Substitutions in a minibinder against a DUF402 domain-containing protein

The target is a DUF402 domain-containing protein from Bacillales: MKVKEPLITQYGDKEVCIVDNGYMWLQHFPFGKNHSVTTMFDANGEIVQWYIDICLENGVEDGVPWMDDLFLDIVVLPSGEILLLDEDDLEQAYKNGTISKEKYDIALNEVKEIMSQLDNDEFRLMTLTQEHKRMLENELK

The starting binder is: QIKIIPKGFYNPDEKLAIVAIRFKDKSPEAKKKLKEYIKKVRRDGYESGISELLEKVEKRFFNN

All structures and changes in binding described here come from computation, not measurement.

1. The first round makes A17L and F61N in the starting binder, the initial baseline. A17 pairs its backbone with target F29 and touches F31 and P65, while F61 rests on target V19, D20 and N21. In essence, the pair sharply reduces predicted binding. L17 adds packing against target F29 and V60, but N61 turns to target V3, K4 and E5. The loss of aromatic packing may outweigh these new contacts.

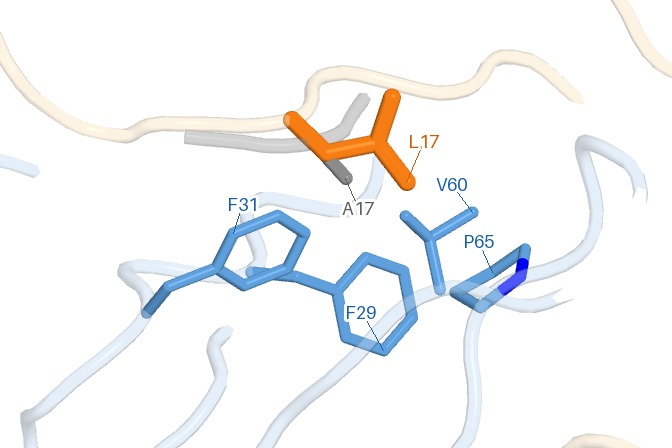
A17L is shown with target F29, F31, V60 and P65, with the old side chain gray, the new one orange and target residues blue. In every panel, a dashed line is a polar contact in that particular model; the text counts only contacts that most of the models share.

2. V19Y is combined with R43S. Binder V19 pairs with the backbone of target Q27 and touches P65; R43 lies on target W66 and forms a salt bridge with D68. The predicted affinity falls far below that of the baseline. Y19 reaches target F29, but S43 makes no lasting contact, and binder V41 loses target F29 and M67. Crowding by tyrosine and removal of the arginine are both plausible causes.

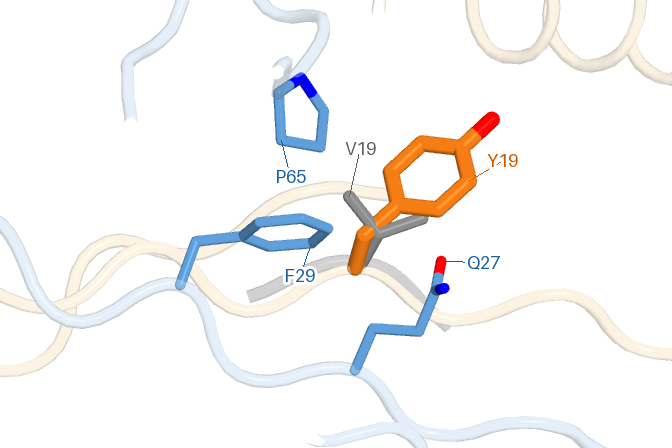
V19Y is shown with target Q27, F29 and P65.

3. V19H replaces the same valine over target P65, and D44L removes an aspartate that bonds to the backbone of target D69 beside the like-charged D68. In short, binding is predicted to be worse. H19 adds a hydrogen bond to target Q27, whereas L44 only grazes target E61. Relief of charge repulsion apparently cannot offset the lost bond, the polar ring at position 19, or both.

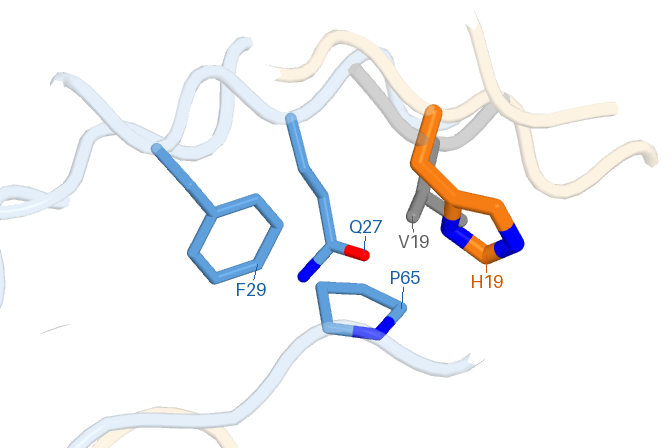
V19H is shown beside target Q27, F29 and P65.

4. V19Q alters that valine again, now with F23V. F23 packs against target V19, Y23, M24 and W25 and makes backbone bonds to G22 and Y23. The computed effect is a large loss of binding. The variant cannot be placed reliably on the target, so no contacts are available to explain the result.

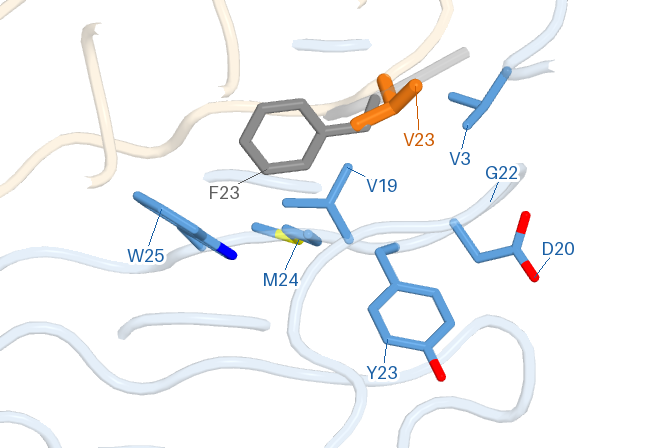
F23V is shown with target V19, G22, Y23, M24 and W25.

5. F23L changes the ring lying against target W25, and K40L changes a helix residue touching target V64. The modelled affinity trails the baseline by a wide margin. L40 still meets target V64, and L23 keeps its backbone bonds but no longer reaches target M24 or W25. Leucine may be too small for this site, although its effect is not isolated.

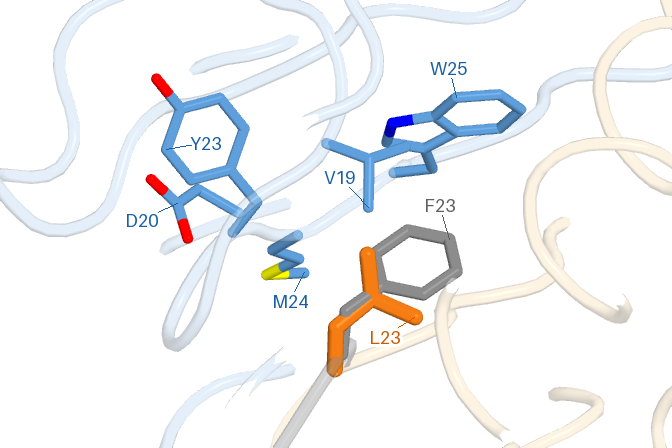
F23L is shown with target V19, Y23, M24 and W25.

6. F9S and F23V replace two rings, one on target M135 and the other between target V19 and W25. In brief, the predicted result is much weaker binding. Neither new residue holds a stable contact, and even the backbone bonds at position 23 disappear, suggesting that side-chain packing helps secure the end of this strand.

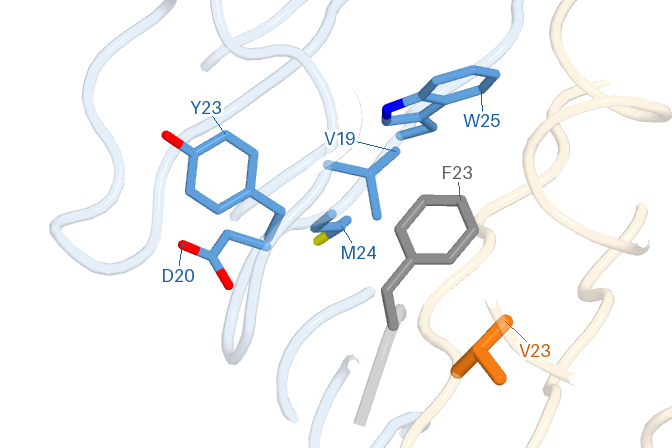
F23V is shown near target V19, D20, Y23 and W25.

7. K40R accompanies S48L. K40 touches target V64, and the loop residue S48 hydrogen-bonds to target D69. Together they greatly weaken predicted binding. R40 keeps its packing and adds a bond to the backbone of target E61. L48 makes only glancing contacts, while binder D44 and Y46 lose target D69 and T98, respectively. The likelier fault is that leucine unsettles a loop organized by polar bonds.

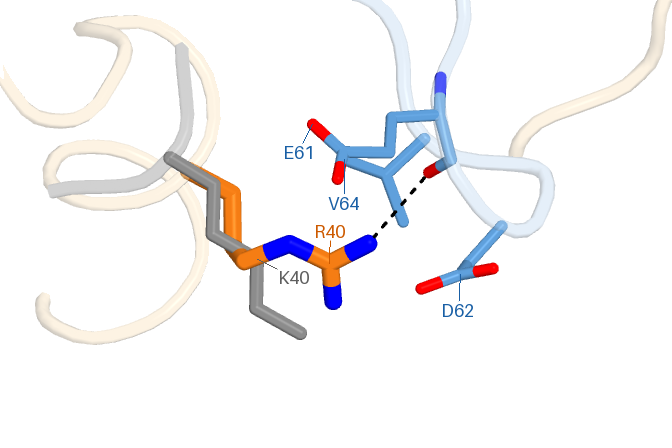
K40R is shown with target E61, D62 and V64.

8. K3D and I50E introduce two acids. K3 forms a salt bridge with target E139, and I50 sits among target W25, T38, Y51 and D53. The expected affinity is lower than the baseline's. The binder shifts, D3 merely brushes target L140, and E50 has no persistent partner. Both carboxylates are probably unwelcome near acidic target residues, and charge is also costly to bury among aromatic rings.

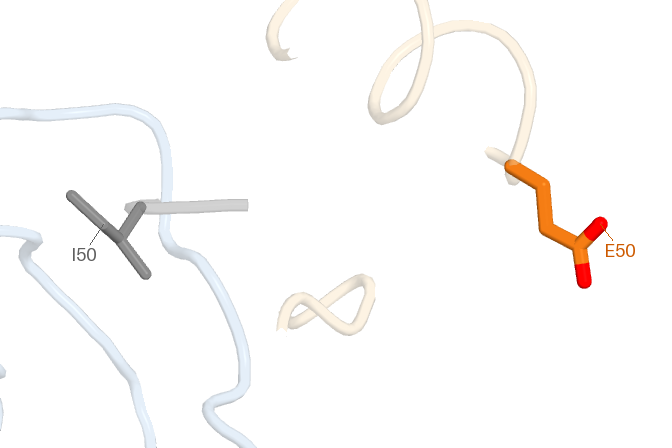
I50E is shown with the old binder laid onto the new pose and no target residue near enough to draw.

9. L16A and I21Y both fall on the binder's third strand. L16 packs against target H28 and P30, and I21 pairs its backbone with target W25. Put briefly, binding is predicted to be far worse. No dependable bound arrangement emerges, so lost packing at position 16 and excess bulk at position 21 remain conjectures.

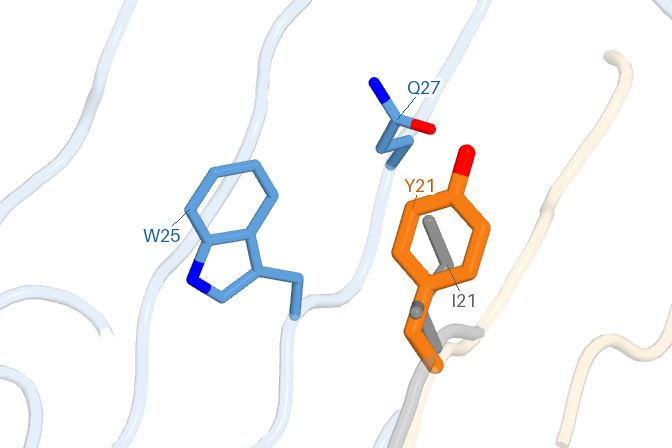
I21Y is shown with target W25 and Q27.

10. K15R is paired with F23V. K15 meets target F31 through packing and a backbone bond, while F23 covers the patch around target W25. The net effect is a steep drop in computed binding. R15 preserves both interactions, but V23 scarcely reaches target Y23. As in earlier rounds, the missing phenyl ring is the more plausible cause.

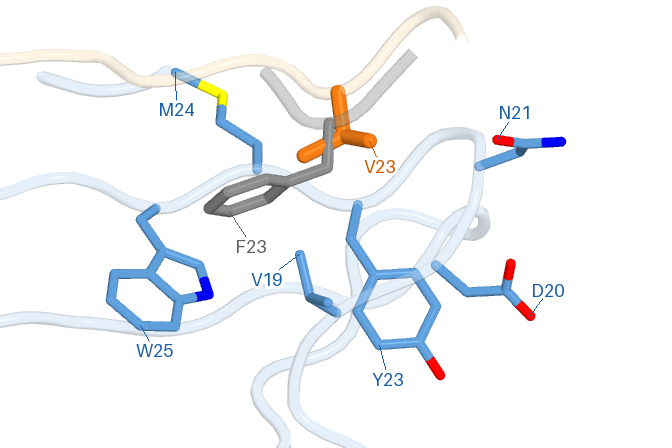
F23V is shown with target V19, N21, Y23, M24 and W25.

11. I50F and L53S alter the second helix, where I50 occupies the site lined by target W25 and Y51, and L53 touches target I18 and Y51. The predicted affinity lies far beneath the baseline's. F50 finds no stable contact, S53 only skims target D69, and binder V57 leaves target W25. An oversized ring and the loss of a hydrophobic neighbour may together dislodge the helix.

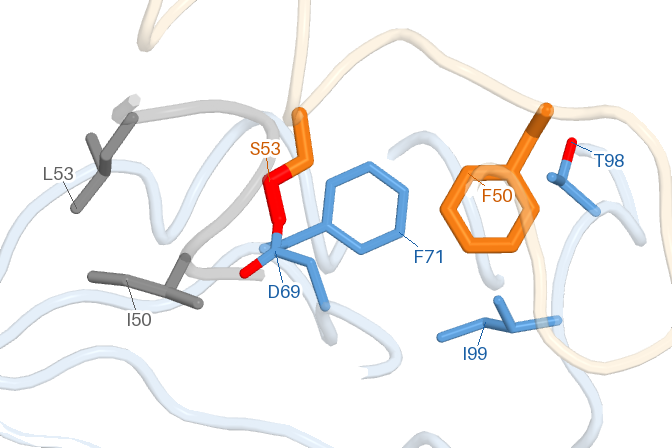
I50F and L53S are shown with target D69, F71, T98 and I99, with the old binder laid onto the new pose.

12. Q1M comes with Y37W. Q1 lightly touches target L140; Y37 hydrogen-bonds to target Q27 and rests on V64 and P65. In sum, much poorer binding is predicted. M1 packs against target L140, and W37 keeps the tyrosine's contacts while spreading onto target F29. Binder V41, however, loses target F29 and its backbone bond to M67. As in round 2, a larger ring may displace a useful neighbour.

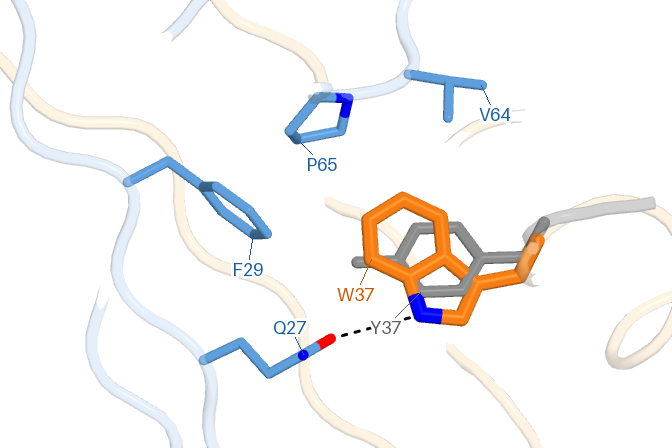
Y37W is shown with target Q27, F29, V64 and P65.

13. K15P and K26R replace a lysine lying on target F31 and another just reaching target N21. Their effect is to strengthen predicted binding, and both enter the baseline. P15 retains its packing and backbone bond, while R26 gains a salt bridge to target D20 and a hydrogen bond to N21. These bonds may help, as may proline's rigidity, but the contributions cannot be separated.

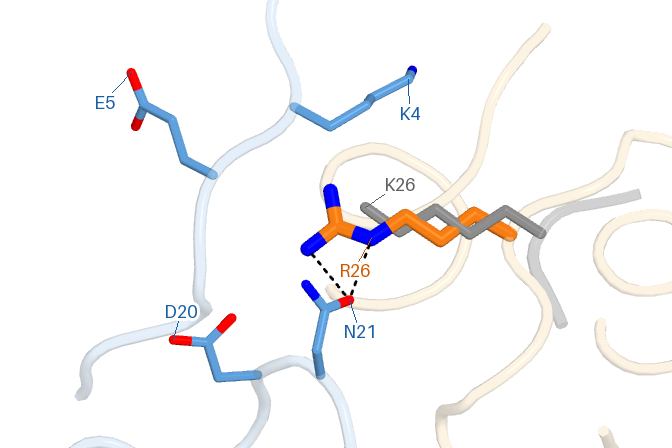
K26R is shown with target K4, E5, D20 and N21.

14. K7W and F62N change residues in marginal contact with target E139 and K4, respectively. The computed affinity falls short of the new baseline. W7 settles on target F31, N62 has no regular partner, and binder F61 loses target V19 and D20. The end of the second helix may be loosened by more than the tryptophan can repay.

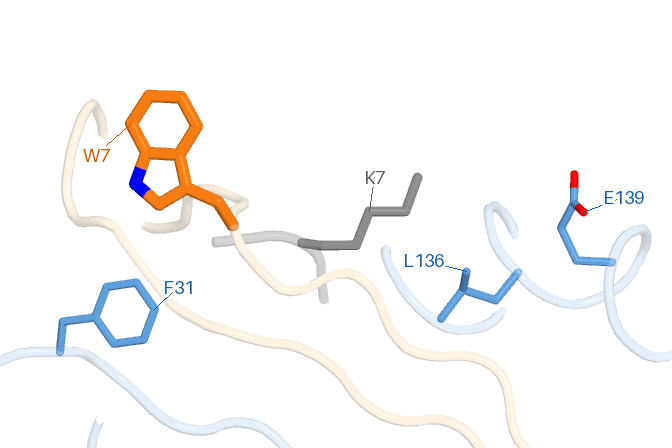
K7W is shown with target F31, L136 and E139.

15. I18V is made with K40P. Binder I18 contacts target L26, H28 and H132, and K40 lies against target V64. In short, predicted binding is far weaker. V18 keeps its partners and adds target L136, but both P40 and binder Y37 lose target V64. Proline lacks the amide hydrogen that a helix uses for bonding and probably distorts this one.

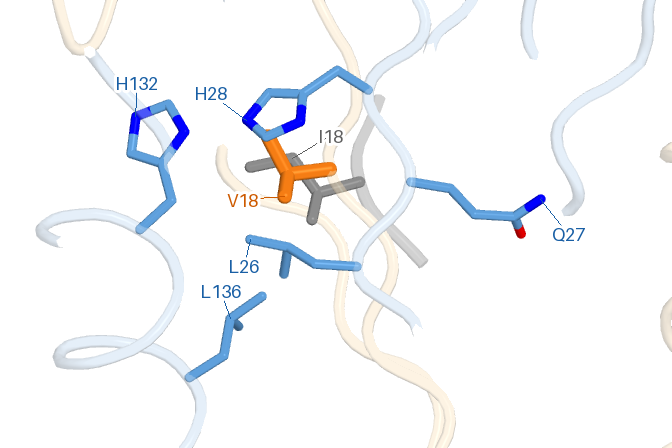
I18V is shown with target L26, H28, H132 and L136.

16. V41A is combined with N64T. V41 packs against target F29 and bonds to the backbone of M67, whereas N64 has no settled contact. The substitutions lower modelled binding. A41 keeps the backbone bond but cannot reach target F29, and T64 only grazes target K4. Binder R43 also loses its salt bridge to target D68. Alanine seems to leave the site underfilled.

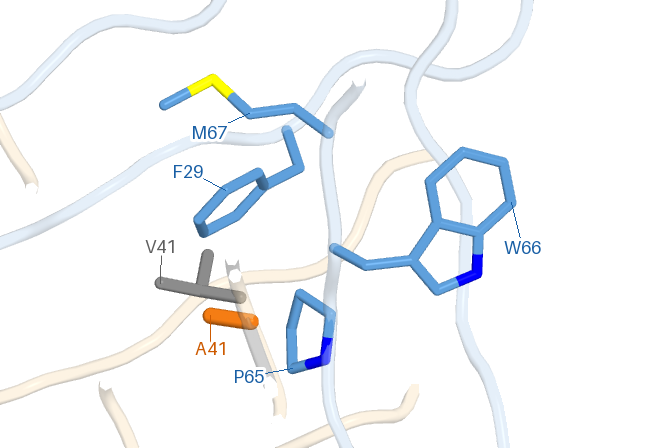
V41A is shown with target F29, P65, W66 and M67.

17. K40R and V41L alter adjacent residues that rest on target V64 and F29, respectively. The predicted affinity exceeds that of the baseline, and both are carried forward. R40 again bonds to the backbone of target E61, and L41 adds target W66 to the valine's contacts. Fuller packing at position 41 would agree with round 16, though neither substitution is tested alone. The result also points toward S48L as the liability in round 7.

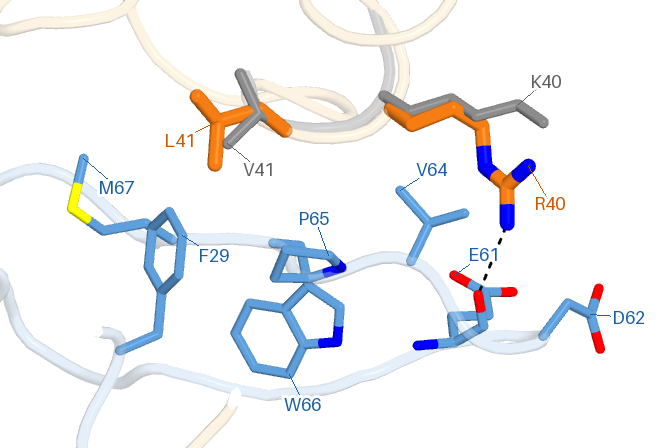
V41L and K40R are shown with target F29, E61, V64, W66 and M67.

18. Y46R is paired with R60K. Y46 lies on target F71 and T98; R60 forms a salt bridge with target E5 and touches L7. In brief, the predicted outcome is weaker binding, and the baseline stands. R46 gains a salt bridge to target D68 and a bond to the backbone of D69 but gives up T98, while K60 hardly reaches either former partner. The new polar bonds apparently do not cover these losses.

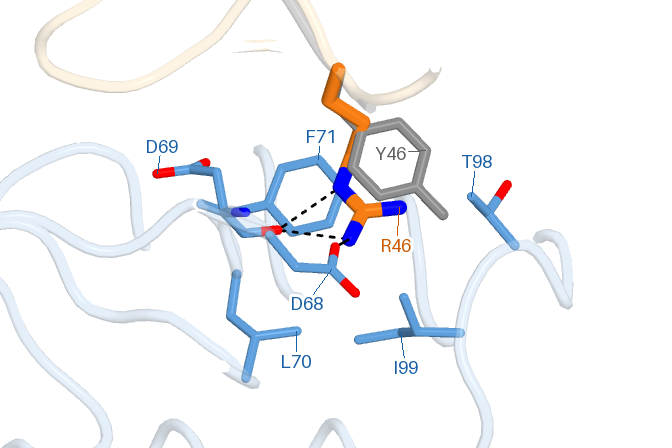
Y46R is shown with target D68, D69, F71 and T98.

The best design carries K15P, K26R, K40R and V41L and is predicted to bind far better than the start. Its interface is modelled with confidence, although R26 now lies against target V3, so the bonds it makes in round 13 may not persist.

Its sequence is: QIKIIPKGFYNPDEPLAIVAIRFKDRSPEAKKKLKEYIKRLRRDGYESGISELLEKVEKRFFNN

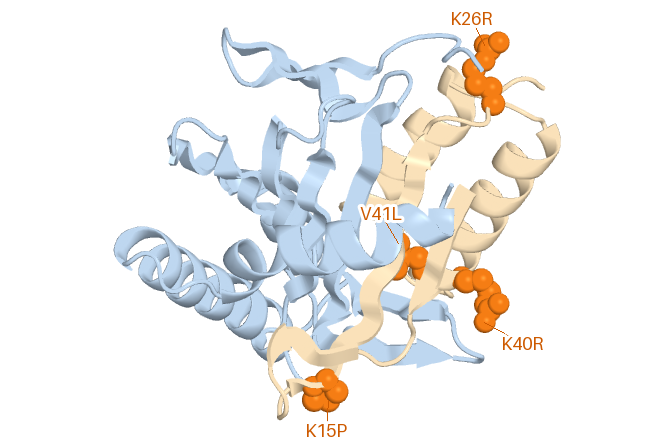
The final complex is shown with the target pale blue, the binder pale orange and the side chains that differ from the start as orange spheres.

The predictions favor a binder whose residues 15 to 23 form a strand paired with the target backbone from G22 to F31. On the binder, that strand accepts proline at 15 and does best with leucine at 16, compact nonpolar residues at 17 and 19, isoleucine at 21 and phenylalanine at 23. The first helix is best served by tyrosine at 37, arginine at 40 and leucine at 41, the last against target F29 and W66. The following loop favors R43, D44, Y46 and S48, and the second helix favors aliphatic residues at 50 and 53, arginine at 60 and phenylalanine at 61.

Because the substitutions come in pairs, these preferences are inferences. The predictions argue against shrinking binder positions 23 or 41, enlarging 19 or 37, placing charge or a ring at 50, putting proline at 40, and trading the loop's polar residues for leucine. An added contact is generally not favored when neighbouring contacts are lost with it.